How do you get a small helical protein to grip a surface that is mostly polar and crowded with arginines? Water already serves such groups well, so a binder must repay the cost of displacing it through hydrogen bonds, charge pairing or close packing. That was the problem posed by our target, an FtsK gamma domain-containing protein from Sphingomonadaceae.

The target sequence: MKGDSQSDRTVMHANRIAMARDLVTKSRSGSTNRLARELGIQYAYARRIMQDLEESGLVSAPDKRGARTVASCVSVSEK

The starting design, an 80-residue minibinder: MSEEEIIDILEEIANQFINDAEEEPEISLSTFLRMMDDAFREMGEDVKDNARLRRRLRRIKRRAVRRLRRIYRRLRRRLQ

Predicted starting complex, target first:
Amino acid sequence: MKGDSQSDRTVMHANRIAMARDLVTKSRSGSTNRLARELGIQYAYARRIMQDLEESGLVSAPDKRGARTVASCVSVSEK
Amino acid sequence: MSEEEIIDILEEIANQFINDAEEEPEISLSTFLRMMDDAFREMGEDVKDNARLRRRLRRIKRRAVRRLRRIYRRLRRRLQ
């Protein structure tokens, strides 16, 4: 389902976000490097994806060592 | 982006690789070295015209490589 329009790029990005969410949840790892490795994407792109996951509440902000924790339950919507 | 912001990001990248190696020792050293080289190359595009920043980047990367090798020397017996 790949096309030539910008909407196809948006769908492709959304698919990568969904794959990232699944990978982070299954691995329980907040590692940006692991995400880049597992998805076969560049580090800079993985870093942007991790920022999106942080904004949605799946992972914490990075600590001083760059480590992030993964939320135990992703179905909490009111907090 | 300022020079200090770029350096802070490069230091963060190095620390993330060190943390990953400690948490996933089953991944080979060569795999982590390749990924680290790629990440520094990607982020280093902002500094390719600045010889002073390129030297700082290389120093940060070299230090991270030494730390990564030290971790793997301690953990290599776990792969036997």

Every structure and binding effect described here was predicted, not measured.

The binder presented its first two helices and the loop between them to a site that included target N33, R34, R37, Y43 and R47, along with a target loop around R65. Each variant was made from, and compared with, the best design so far, which I will call the baseline.

## Variant 1: E12Q

Relative to the baseline, E12Q did not appreciably alter the predicted association with the target. In the binder's first helix, E12 had formed a salt bridge with target R47, whereas the neutral glutamine rested against target G66. Apparently that charge pair could be traded away at little cost. The starting design remained the baseline.

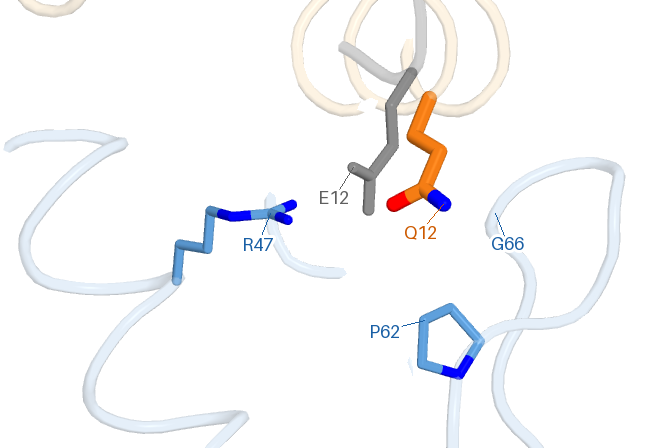
E12Q beside target R47, P62 and G66, with the old side chain in gray, the new one in orange and target residues in blue. Throughout, dashed lines are the polar contacts of just the one model drawn; the discussion ignores those that don't recur across predictions.

## Variant 2: Q16D

Q16D likely made a better binder than the baseline. One turn further along the helix, the glutamine had touched target T32 and hydrogen-bonded to Y43. Aspartate kept both interactions and added hydrogen bonds to target S31 and the backbone of T32 and N33. Nearby, binder F17 gained contact with target Y43, while binder D20 lost its bond to S31. A short carboxylate is well suited to accepting bonds from hydroxyls and backbone amides, which plausibly explained the gain. Q16D was carried forward.

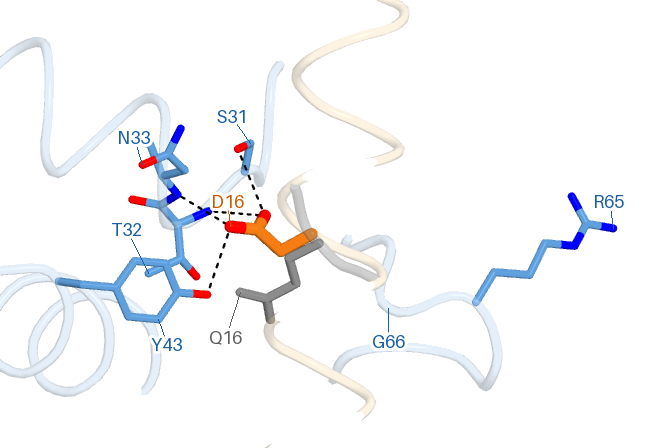
Q16D with target S31, T32, N33 and Y43.

## Variant 3: E12D and E23G

Predicted affinity following E12D and E23G turned out far lower. Binder E12 had paired with target R47 and leaned on P62, while binder E23 had only grazed target S29. The variant could not be placed reliably, so I cannot describe its new contacts. Aspartate has less reach than glutamate, and both mutations could have destabilized the first helix, but their effects were not separated. Neither was kept.

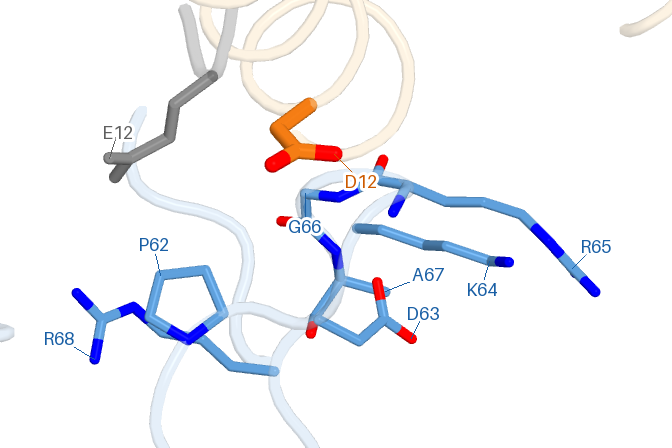
E12D overlaid on the baseline pose, near target residues P62 through R68.

## Variant 4: I9T

When I9T was applied to the binder, modelled binding went down. Early in the first helix, I9 had lain against target R47, which threonine hardly reached. Binder N19 also lost its hydrogen bond to the backbone of target R65. Remember that arginine has a hydrocarbon stem as well as a charge, and the larger, nonpolar isoleucine probably covered it better. I9 stayed.

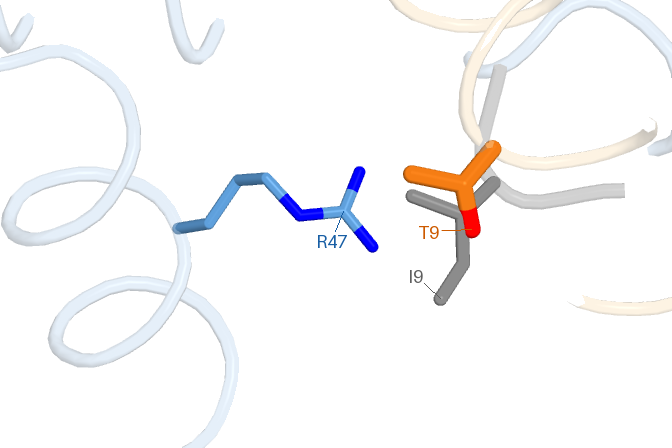
I9T beside target R47.

## Variant 5: N15L

The N15L variant looked, in the prediction, like a better binder than the baseline. From the first helix, asparagine had contacted target R65, and leucine extended that contact to G66. A nonpolar side chain may have settled against this loop with less cost in shedding water, and leucine also favors a helix more than asparagine does. N15L joined the baseline.

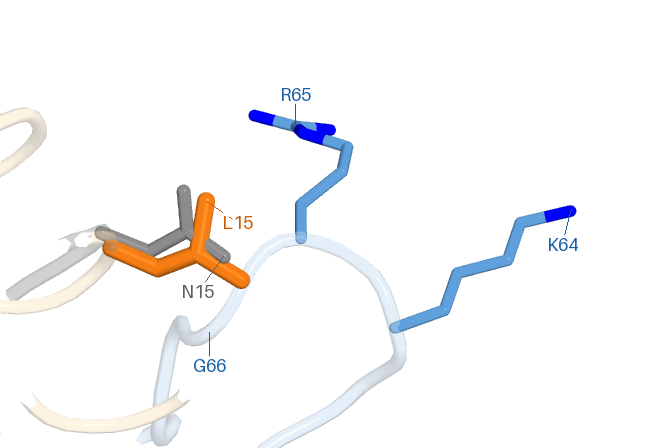
N15L with target K64, R65 and G66.

## Variant 6: E24N and L79A

Computed affinity after E24N and L79A stood above that of the baseline. In the binder's loop, position 24 exchanged a salt bridge with target R34 for a hydrogen bond to R37, and binder D20 lost contact with target S31. Position 79, in the third helix, had no lasting contact before or after. It is tempting to credit the loop, but neither mutation was tested alone. Both were carried forward.

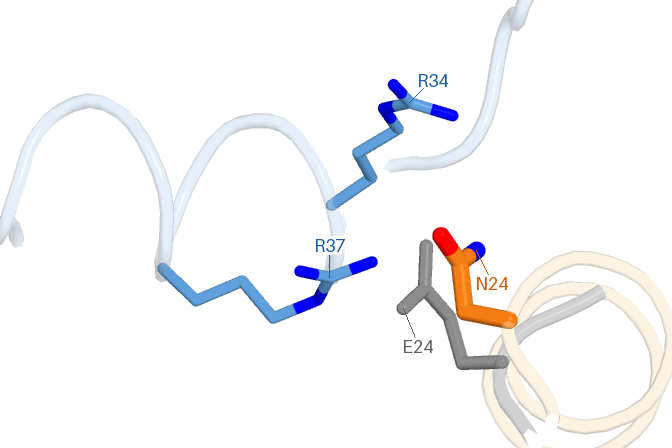
E24N with target R34 and R37.

## Variant 7: I9Q, E12D, F17Q and E23Y

Relative to the baseline, I9Q, E12D, F17Q and E23Y greatly weakened the predicted association. All lay in the first helix, where I9 and E12 had engaged target R47, F17 had covered target N33 and Y43, and E23 had brushed target S29. No trustworthy arrangement of the complex emerged. Making two hydrophobic contact residues polar was one plausible cause, and the set was dropped.

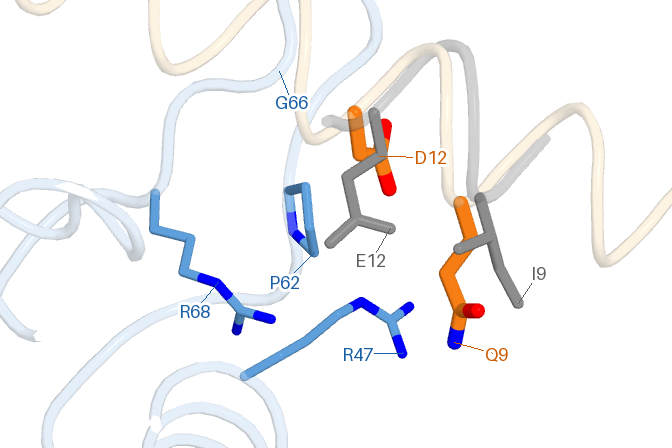
E12D and I9Q overlaid on the baseline pose, with target R47, P62, G66 and R68.

## Variant 8: I27Y and E42T

I27Y with E42T likely made a poorer binder than the baseline. In the binder's loop, tyrosine preserved isoleucine's contact with target R37 and added a hydrogen bond. In the second helix, E42 had nestled against target Q42 and Y43 and bonded to the backbone of Y43 and A44, but threonine only skimmed these residues. That loss of reach may have outweighed the new bond. The baseline stood.

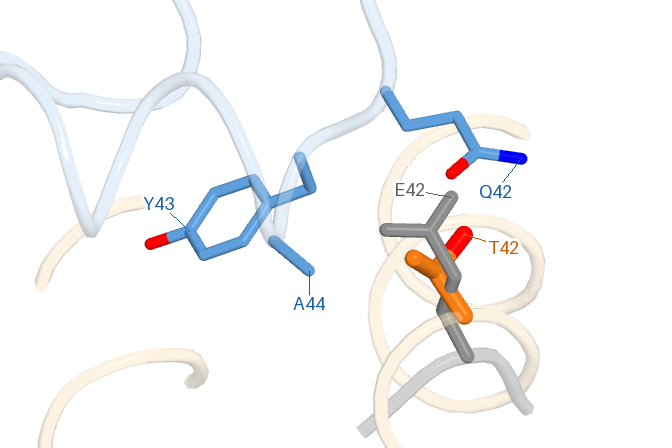
E42T with target Q42, Y43 and A44.

## Variant 9: D16E, D20E, N24L and I27L

Modelled affinity following D16E, D20E, N24L and I27L turned out much lower. Binder D16 had held the network around target S31, binder D20 had bonded to target N33 and paired with R37, and binder N24 and I27 had also met R37. The variant's placement was too uncertain to assign contacts. Both acids kept their charge, so their extra length may have mattered, though the loop mutations could have contributed too. None was retained.

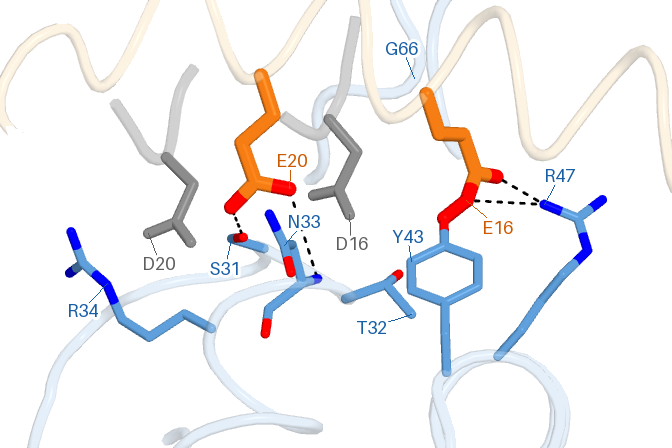
D16E and D20E with target S31, T32, N33, R34 and Y43.

## Variant 10: I9N and E12R

With I9N and E12R applied, binding was predicted to fall sharply. Asparagine scarcely reached target R47, and the new arginine gave up the R47 salt bridge to lie along target K64 to G66, bonding to the backbone of D63 and K64. Other contacts rearranged, with binder L15 and N19 losing interactions with that same loop. I suspect that releasing R47 and bringing positive charge to a basic surface cost more than the new bonds returned. The pair was discarded.

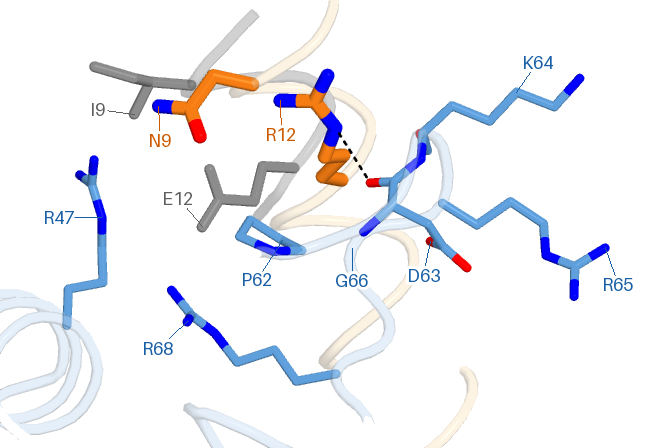
E12R and I9N with target R47 and residues P62 through G66.

## Variant 11: I27V

The I27V variant looked like neither a better nor a worse predicted binder. The smaller loop residue kept only a glancing contact with target R37. Binder N24 lost its bond to R37, while binder D20 gained one to the backbone of target R34, perhaps in compensation. The baseline was unchanged.

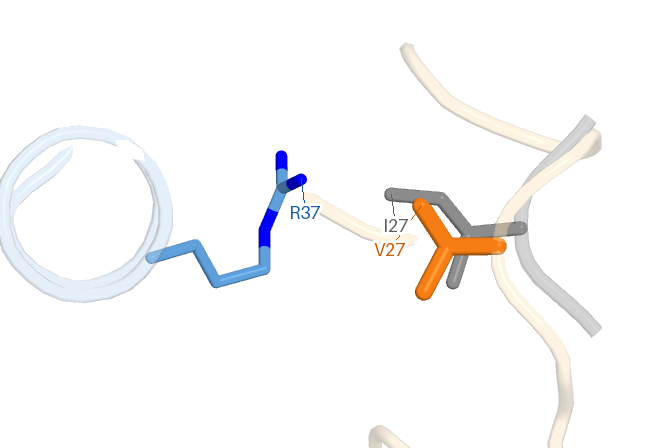
I27V beside target R37.

## Variant 12: I13F and F17S

Expected affinity after I13F and F17S stood far below that of the baseline. In the first helix, position 13 still touched target Y43, but serine replaced F17's packing against target N33 and Y43 with a hydrogen bond to N33. Among other shifts, binder A39 also lost Y43. Uncovering that tyrosine was a plausible cause, although crowding by the new phenylalanine could not be excluded. Neither mutation was kept.

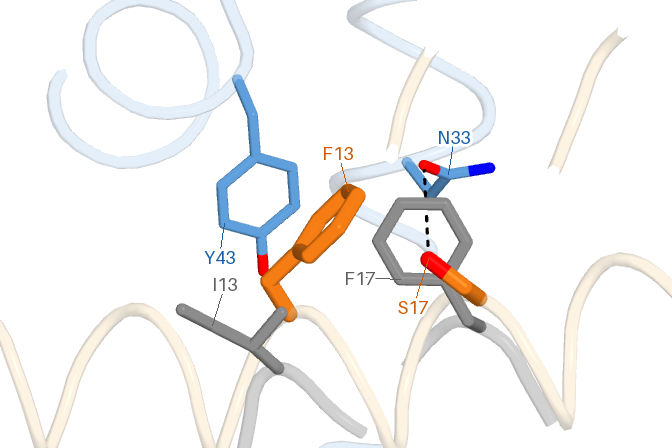
F17S and I13F with target N33 and Y43.

## Variant 13: I18A

Relative to the baseline, I18A left the computed association essentially unaltered. Although position 18 belonged to the first helix, neither side chain made a persistent contact with the target, which probably explained the indifference. I18 stayed.

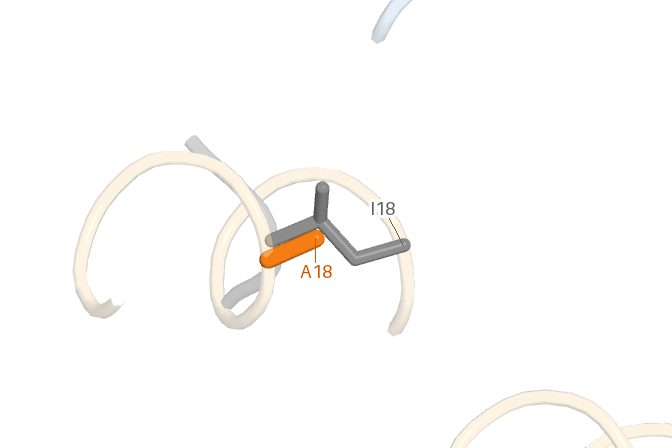
I18A, with no target residue near enough to be drawn.

## Variant 14: I9W, F17Q, N19R and E42Y

Together, I9W, F17Q, N19R and E42Y likely made a far poorer binder. Tryptophan reached target A44 as well as R47, and glutamine bonded to target N33 but lost Y43. Binder positions 19 and 42 surrendered their bonds to the target backbone, merely touching A67 and Q42, respectively. The whole binder also shifted, so no single mutation could be blamed. All four were dropped.

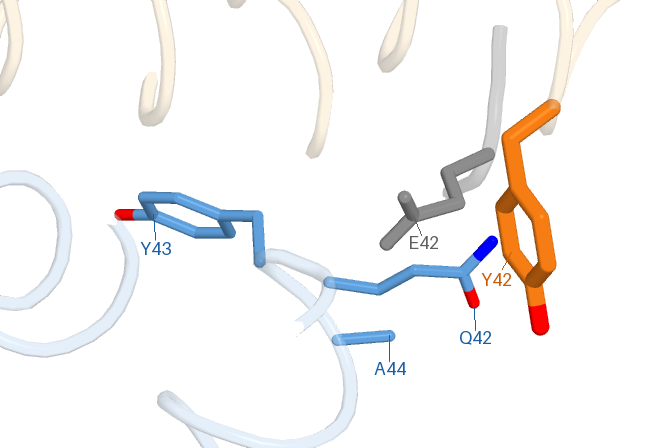
E42Y with target Q42, Y43 and A44.

## Variant 15: F17V

Predicted affinity following F17V turned out lower. Valine still touched target N33 but no longer reached Y43. Binder D16 and D20 gained contacts, while binder N19, N24 and E42 lost hydrogen bonds. Here position 17 changed alone, suggesting that hydrophobicity was not enough and that the ring's size or shape mattered. F17 was retained.

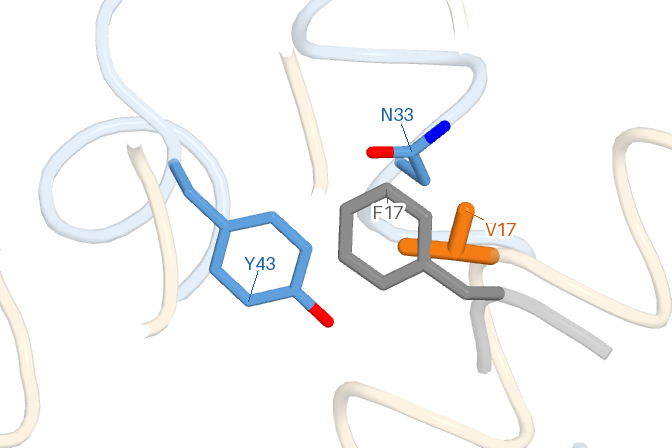
F17V with target N33 and Y43.

## Variant 16: L15W and E42I

When L15W and E42I were applied, computed binding went down. Despite its bulk, tryptophan kept only target R65 and lost G66. Isoleucine at binder position 42 could not supply glutamate's hydrogen bonds to the backbone of target Y43 and A44. Either loss could have been responsible, and the baseline stood.

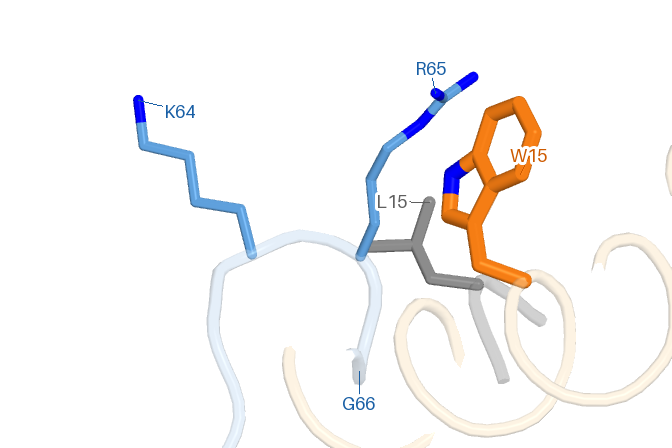
L15W with target K64, R65 and G66.

## Variant 17: L10A, I27V, M36L and R78A

Modelled affinity after L10A, I27V, M36L and R78A stood above that of the baseline. Valine maintained the loop's contact with target R37, while positions 10, 36 and 78, one in each binder helix, had no stable target contact before or after. Binder D16, D20 and M35 gained interactions with target N33, R34 and A36, respectively, while binder N24 and E42 lost bonds to target R37 and A44. The contacts did not clearly explain the gain. Since I27V alone had been neutral, subtle repacking of the binder was one possibility. All four were kept.

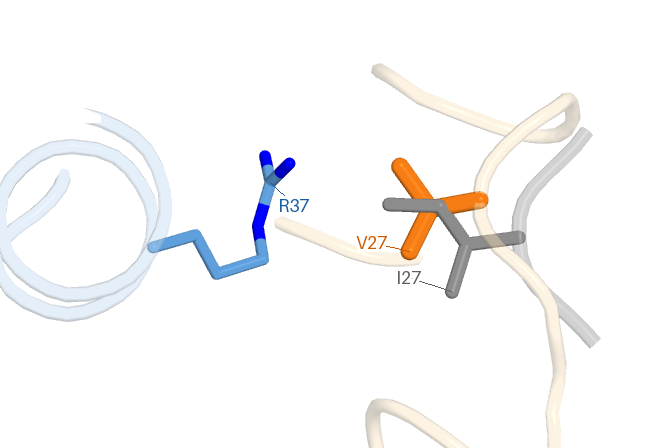
I27V beside target R37.

## The design and its interface

That last variant was the best overall. It carried L10A, N15L, Q16D, E24N, I27V, M36L, R78A and L79A, and was predicted to bind far better than the starting design, with a confidently modelled interface.

Its sequence: MSEEEIIDIAEEIALDFINDAEENPEVSLSTFLRMLDDAFREMGEDVKDNARLRRRLRRIKRRAVRRLRRIYRRLRRAAQ

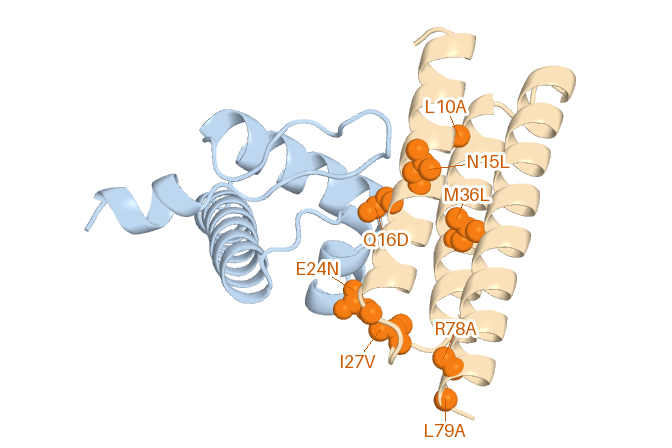
The whole final complex, with the target in pale blue, the binder in pale orange and side chains that differ from the start as orange spheres.

So what did this target want? The predictions favored a first helix with a short acid, D16, bonded to target S31, Y43 and the backbone of T32 and N33. Around it they favored nonpolar packing: binder I9 on target R47, L15 on target R65 and G66, and an aromatic F17 across target N33 and Y43. Single mutations supported each of those four choices.

The remaining positions were less directly tested. Binder I13 and A39 covered target Y43, and V27 and M35 lay against target R37. Binder D20 engaged target N33, R34 and R37, while N19 and N24 bonded to the target's R65 backbone and R34, respectively. Every variant that replaced binder E42 fared worse, but each carried other mutations, and E42 was not among the final contacts.

The predictions argued against shrinking I9 or F17 and, from combined mutations only, against lengthening the acids at 16 and 20 or putting aspartate or arginine at 12, where glutamine was tolerated. Even on this basic surface, they favored acids of the proper reach, surrounded by nonpolar side chains that fitted the target's tyrosine and arginines.